Engineer: The surface this binder covers is a helical patch on RayT, a REP element-mobilizing transposase from Clostridium, where methionines and tyrosines lie among charged side chains. The design is a 64-residue minibinder.

Target sequence: MPTKRRVWFPGCMYHITARGNHQEDIFKSIADFNMYLRMMKECLNYYEDCSYEVISYCLMKNHVHILVRAGKKEIGGFIRRLHSMYAMYFNSKYDSTGHLYQGRYYSEVIMDVGQLMEVSRYIHLNPVRAKIVKLPQQYKFSSYNMYIGNEEENIVDTSMILGYFPEEEKAEKKKERYRYFVEKAMEVS

Starting binder: MNKEELAEVNAEIYRIALEKGIRTKKEVKEYYEEVREKYLRMGVTPDELREMFLWVLPMIMFNQ

The two are predicted to dock like this:
Amino acid sequence: MPTKRRVWFPGCMYHITARGNHQEDIFKSIADFNMYLRMMKECLNYYEDCSYEVISYCLMKNHVHILVRAGKKEIGGFIRRLHSMYAMYFNSKYDSTGHLYQGRYYSEVIMDVGQLMEVSRYIHLNPVRAKIVKLPQQYKFSSYNMYIGNEEENIVDTSMILGYFPEEEKAEKKKERYRYFVEKAMEVS
Amino acid sequence: MNKEELAEVNAEIYRIALEKGIRTKKEVKEYYEEVREKYLRMGVTPDELREMFLWVLPMIMFNQ
Repeated sequence: MPTKRRVWFPGCMYHITARGNHQEDIFKSIADFNMYLRMMKECLNYYEDCSYEVISYCLMKNHVHILVRAGKKEIGGFIRRLHSMYAMYFNSKYDSTGHLYQGRYYSEVIMDVGQLMEVSRYIHLNPVRAKIVKLPQQYKFSSYNMYIGNEEENIVDTSMILGYFPEEEKAEKKKERYRYFVEKAMEVS
Repeated sequence: MNKEELAEVNAEIYRIALEKGIRTKKEVKEYYEEVREKYLRMGVTPDELREMFLWVLPMIMFNQ
């Protein structure tokens, strides 16, 4: 299916995964993680007329997970720009040649609210499942701390996920419910 | 320099690059060599300045 157009309509959501070529690290220092996030924010600004929304992310040393909502245009341009800018930075910084990523990014459309919730939890638990940290809030290069109120929102829009919880509840209670939803899954793993 | 001052310097570097009509990787590299001593004397560290130009390069190449 590599040449077939992906499912797309305004407002559809995707779980995006991209991996380093030859399973190598795409982030070698804290500055590299921060540069990727800076470039993600810049890409959102560049495409502000398209209304793309980053819902969640987790940046691992050799791969990334992004949950993103398309707006007025399909998502491919946004992802390609982000990854091309970061690859240019990386290759310039480390005097690397060739492709940073293993092929094109993988995308999977999110079909319903249940899948949205499960994918967001999966993304935020990735550093725990990889045994990098014991608790998801200890990992600095994911969106989890924005979801549970430990950091201000700056790149992600939490409203799609937190809106799953009863609308009459205050924002702080919704964040507590999300924290429980995510961290309860650690007991099963 | 503090984070706010460094951000202002980085923005200045990008703005001046645009004003000069810099559009290629070679031109970005030449610009770096031209202004390196100026910014080091202002108190930007070599590592900070390198990171600023590593940001400016993709901005130039992809915002044309």

Analyst: Every structure and binding outcome here is computed, not measured. The binder's third helix lays Leu54, Trp55, Pro58 and Phe62 across the patch, which includes the target's Met35, Met39, Met85 and Met88.

Engineer: The binder's Pro58 rests against the target's Met39, Met85 and Met88. What is the net effect of Pro58Val on binding?

Analyst: A large predicted gain, making it the running best. Val58 keeps those contacts and adds the target's Tyr89. The binder's Glu51 also reaches the target's Ala31 and Tyr89 and nears Asp32, while binder Leu57 leaves Met88. Valine probably fits this greasy hollow well and restores the helical backbone hydrogen bond that proline cannot donate.

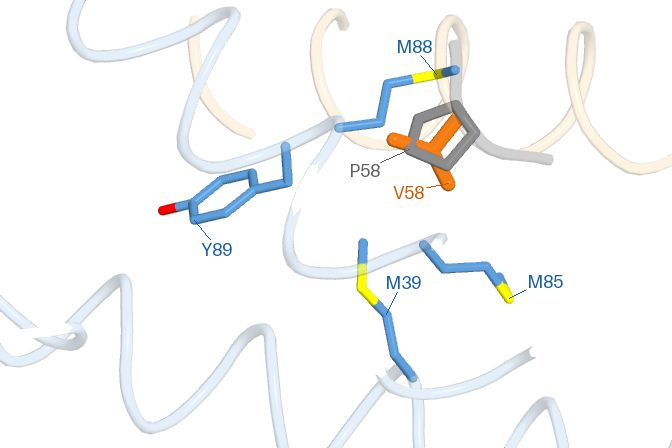
Pro58Val beside target Met39, Met85, Met88 and Tyr89, with the old side chain gray, the new one orange and target residues blue. In every panel, a dashed line is a polar contact in that particular model; the text goes by what most predictions agree on, which may be fewer bonds.

Engineer: Binder Glu51 forms a salt bridge with target Lys93, Val58 sits in the hollow, and Phe62 meets target Arg81, Ser84, Met85 and Met88. Is Glu51Met + Val58Ala + Phe62Leu an improvement or a regression?

Analyst: A large predicted regression, with no reliable placement of the binder. Removing a charge while shrinking two hydrophobic side chains may leave too little grip, but no single replacement can be blamed.

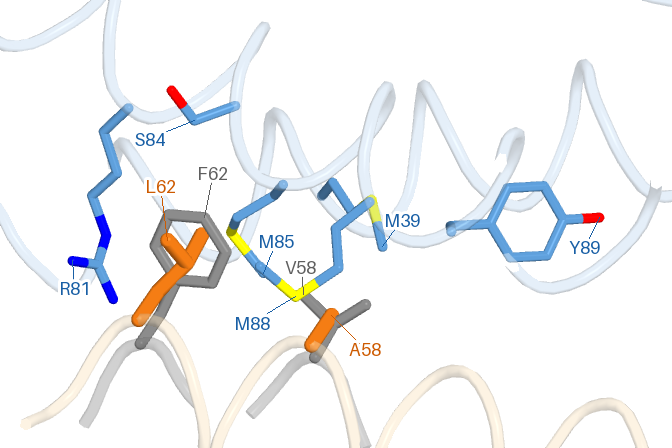
Val58Ala and Phe62Leu with target Met39, Arg81, Ser84, Met85, Met88 and Tyr89.

Engineer: The binder's Asn63 hydrogen-bonds to the target's Arg81. Is Asn63Trp a better binder than the running best?

Analyst: No, it is predicted to be far poorer. Trp63 lies against the target's Glu42 and Tyr46 instead. That contact apparently cannot compensate for the lost hydrogen bond, or the large ring disturbs the fit.

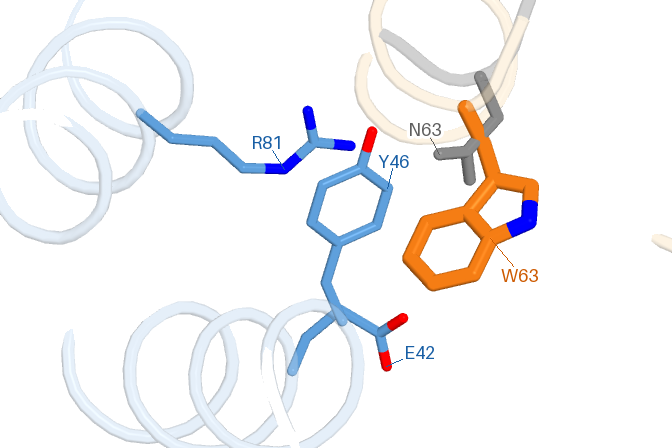
Asn63Trp with target Glu42, Tyr46 and Arg81.

Engineer: Besides pairing with Lys93, binder Glu51 touches target Ala31 and hydrogen-bonds to Tyr89. What net effect does Glu51Pro have?

Analyst: A large computed loss. Pro51 only grazes the target's Met35. It can supply neither polar interaction, and it may also distort the helix.

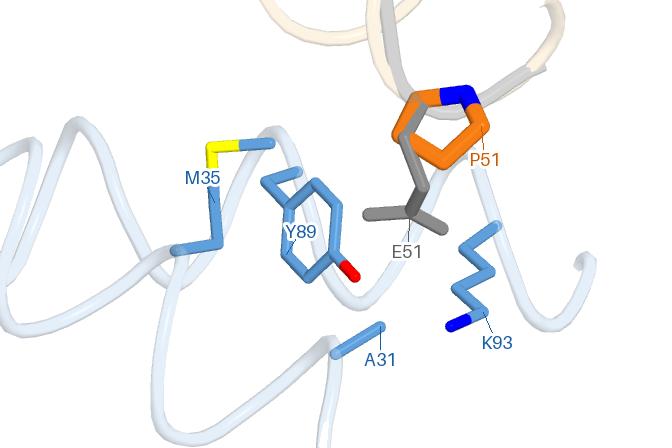
Glu51Pro with target Ala31, Met35, Tyr89 and Lys93.

Engineer: Binder Glu30 and Arg50 make no lasting target contact. Phe62 leans on target Ser84, Met85 and Met88, with a backbone hydrogen bond to Arg81. Is Glu30Asp + Arg50Leu + Phe62Met an improvement or a regression?

Analyst: A predicted improvement, and all three replacements enter the running best. Met62 nestles against Arg81, Ser84 and Met85, without the hydrogen bond or the Met88 contact. Asp30 and Leu50 remain off the interface. A flexible methionine may follow this surface better than a rigid ring, though its contribution is not isolated.

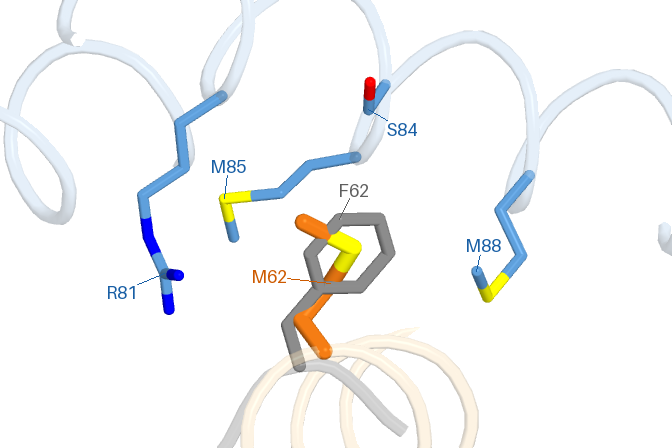
Phe62Met with target Arg81, Ser84, Met85 and Met88.

Engineer: Asn10, on the binder's first helix, hydrogen-bonds to the target's Arg38. Does Asn10Glu make a better binder?

Analyst: Yes, by prediction, and it is carried forward. Glu10 forms a salt bridge with Arg38. Replacing a neutral partner with an opposite charge probably secures this helix more firmly.

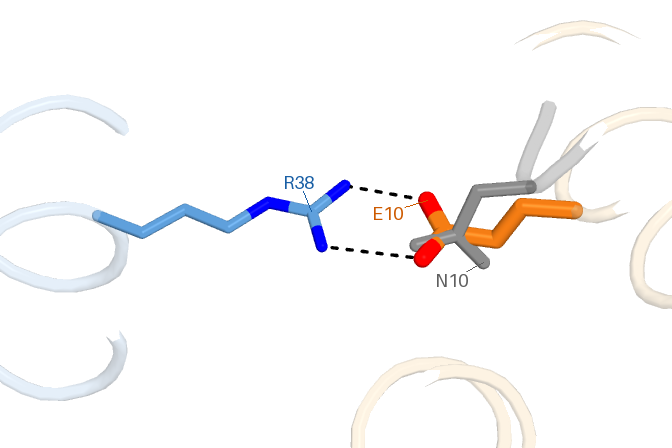
Asn10Glu with target Arg38.

Engineer: Binder Glu10 and Glu51 pair with target Arg38 and Lys93, and Leu54 lies against target Tyr89, Ser92 and Lys93. What is the net effect of Glu10Gln + Glu51Asp + Leu54Asn?

Analyst: A large predicted loss. Gln10 touches and hydrogen-bonds to Arg38, while Asp51 retains only the Lys93 salt bridge. Asn54 touches Tyr89 and hydrogen-bonds to Ser92, and binder Met62 picks up target Met88. The missing charge at 10 or the reduced hydrophobic cover at 54 could be responsible, but this variant cannot separate the replacements.

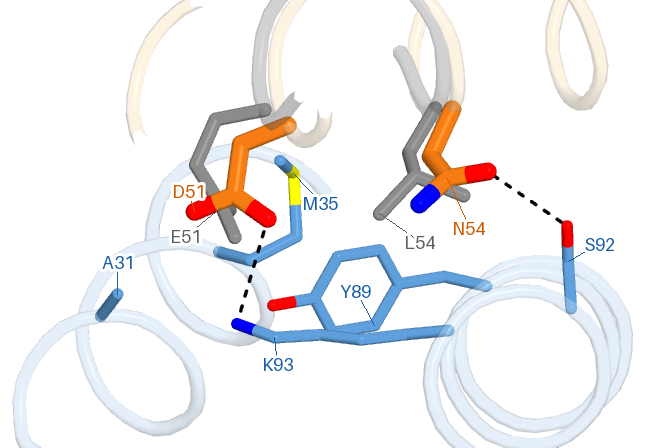
Glu51Asp and Leu54Asn with target Ala31, Met35, Tyr89, Ser92 and Lys93.

Engineer: Alongside Glu10's bridge to Arg38, binder Met59 touches target Glu42 and binder Met61 touches target Met88. Is Glu10Lys + Met59Ala + Met61Ile an improvement or a regression?

Analyst: A large regression in the predictions. Lys10 puts a positive charge against Arg38, and Ala59 loses steady contact. Ile61 still meets Met88, as Met62 now does. Repulsion is a plausible cause, though the other replacements may contribute.

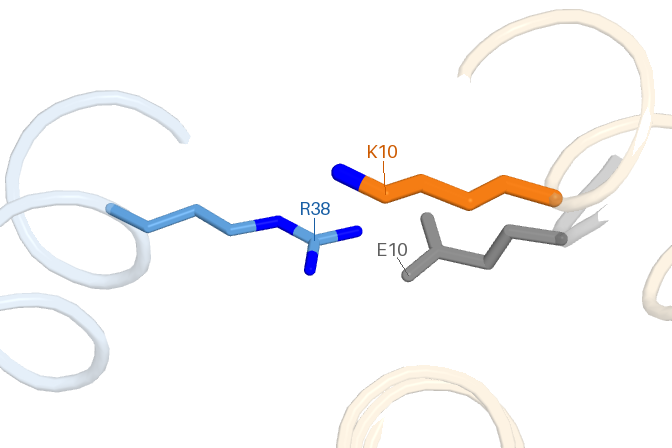
Glu10Lys with target Arg38.

Engineer: Take Glu10Gln alone, changing only the binder's salt-bridge partner for Arg38. Is that a better binder?

Analyst: No, it is modelled as far poorer. Gln10 still touches and hydrogen-bonds to Arg38, and it is nearly glutamate's shape, so the charge appears to matter. This replacement could by itself account for the earlier loss with Asp51 and Asn54.

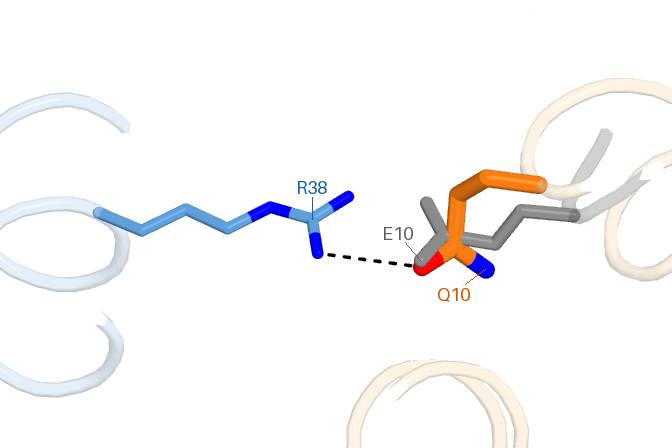
Glu10Gln with target Arg38.

Engineer: Binder Asn2 and Lys26 have no consistent target contact, and Met61 rests on target Met88. What net effect comes from Asn2Thr + Lys26Gln + Met61Val?

Analyst: Essentially none is predicted, so the running best stays. Thr2 and Gln26 remain clear of the target, Val61 keeps the Met88 contact, and Met62 joins it there. Position 61 seems to tolerate a smaller hydrophobic side chain.

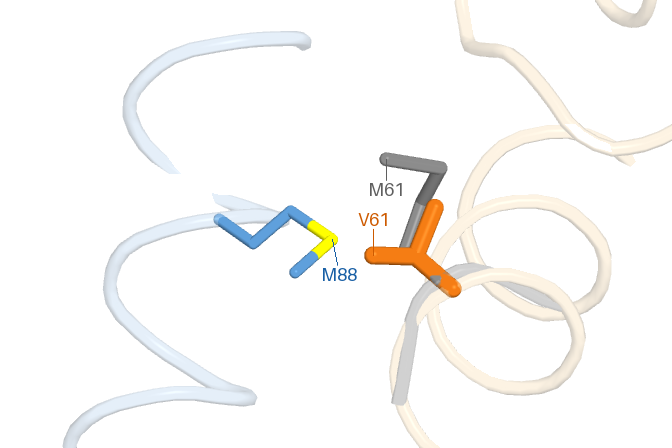
Met61Val with target Met88.

Engineer: Binder Val58 sits among the target's Met39, Met85, Met88 and Tyr89. Is Val58Arg an improvement or a regression?

Analyst: A large computed regression, and the binder's position becomes uncertain. A long, charged side chain probably cannot be buried in this hydrophobic hollow.

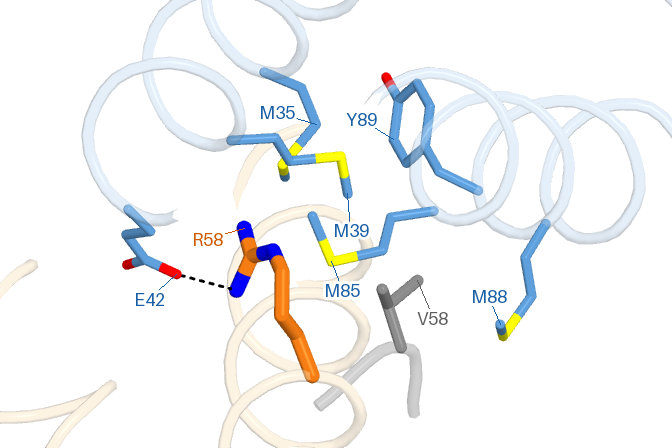
Val58Arg with target Met35, Met39, Glu42, Met85, Met88 and Tyr89.

Engineer: Binder Glu51 engages target Ala31, Tyr89 and Lys93, close to the like charge of Asp32. Is Glu51Asp alone a better binder?

Analyst: No, the two are predicted to be on par, and Glu51 stays. Asp51 keeps the Lys93 salt bridge but gives up Ala31 and Tyr89 and no longer approaches Asp32. The charge pair therefore looks like the important part, although relief from Asp32 might offset the lost contacts.

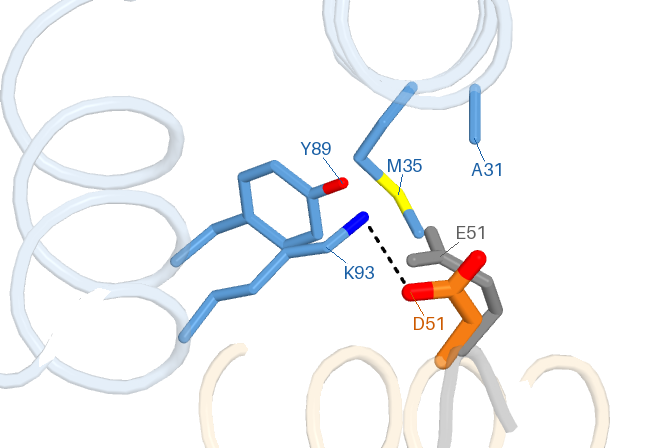
Glu51Asp with target Ala31, Met35, Tyr89 and Lys93.

Engineer: At that same binder position, facing Lys93 and Tyr89, what is the net effect of Glu51Arg?

Analyst: A predicted loss, though milder than with proline. Arg51 merely brushes the target's Met35. It cannot form the bridge to Lys93, which fits a preference for an acid here, but it probably suits a helix better than proline does.

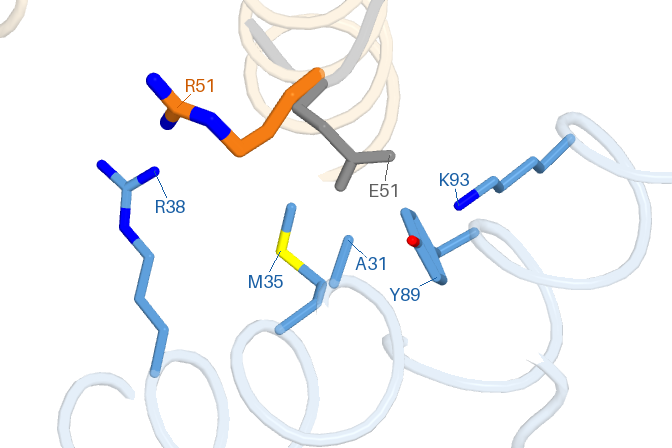
Glu51Arg with target Ala31, Met35, Arg38, Tyr89 and Lys93.

Engineer: Leu40, in the binder's second helix, has no regular contact with the target. Is Leu40Ile an improvement or a regression?

Analyst: Neither; it is predicted to perform on par and is not kept. Ile40 also stays off the interface, so this conservative swap presumably changes little that the target encounters.

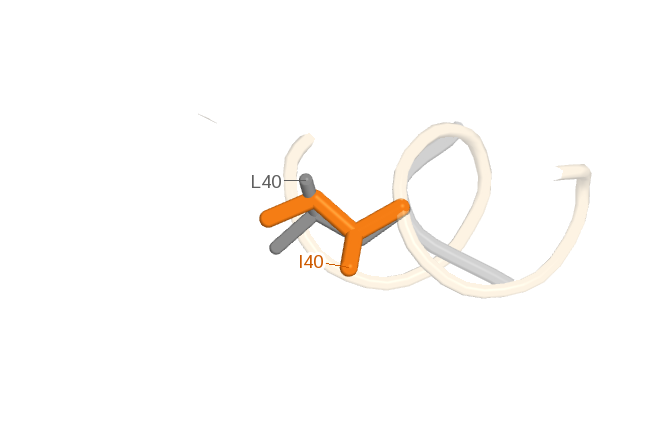
Leu40Ile, with no target residue near enough to draw.

Engineer: Binder Lys25 skims target Ser92, Leu54 covers target Tyr89, Ser92 and Lys93, and Val58 occupies the hollow. Is Lys25Asn + Leu54Trp + Val58Leu a better binder?

Analyst: No, it is expected to be far poorer, and no dependable bound arrangement emerges. Enlarging two side chains on the same helical face may crowd the interface, but the individual effects are unresolved.

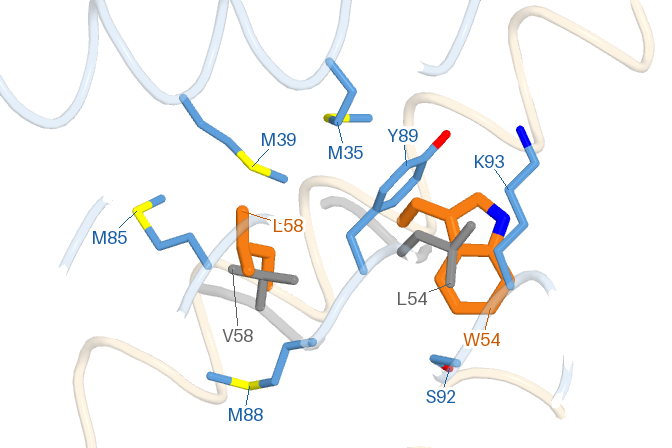
Leu54Trp and Val58Leu with target Met35, Met39, Met85, Met88, Tyr89, Ser92 and Lys93.

Engineer: Which design comes out best overall?

Analyst: The one carrying Asn10Glu + Glu30Asp + Arg50Leu + Pro58Val + Phe62Met. It is predicted to bind far better than the starting design, with a confidently modelled interface.

Final binder: MNKEELAEVEAEIYRIALEKGIRTKKEVKDYYEEVREKYLRMGVTPDELLEMFLWVLVMIMMNQ

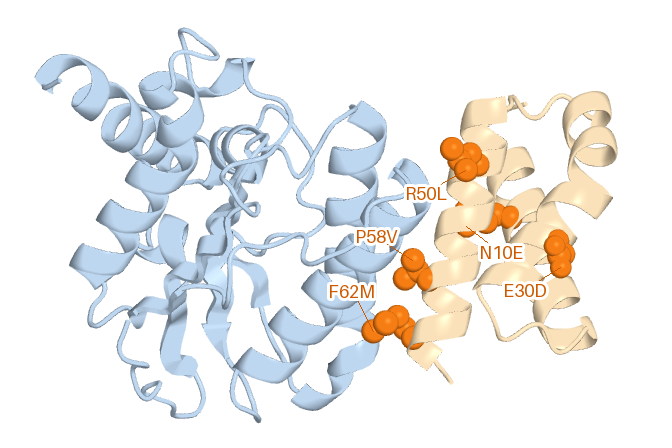
The whole final complex, with the target pale blue, the binder pale orange and side chains that differ from the start as orange spheres.

Engineer: What does this target want from a binder?

Analyst: The predictions favor a hydrophobic helical face flanked by acids. At binder position 58, they favor compact valine against the target's methionines and Tyr89. Binder Leu54 covers target Tyr89, Ser92 and Lys93, while Trp55 spans target Met35, Arg38, Met39 and Glu42, though neither is tested alone. Binder Met59, Met61 and Met62 extend that face, with valine apparently acceptable at 61.

Around it, they favor glutamate at binder position 10 for the target's Arg38, glutamate or aspartate at 51 for Lys93, and asparagine at 63 for Arg81. They argue against removing either negative charge, proline at 51 or 58, arginine at 51 or 58, and tryptophan at 63. Variants that shrink or enlarge several central side chains together also fare poorly in the predictions, so those changes call for caution.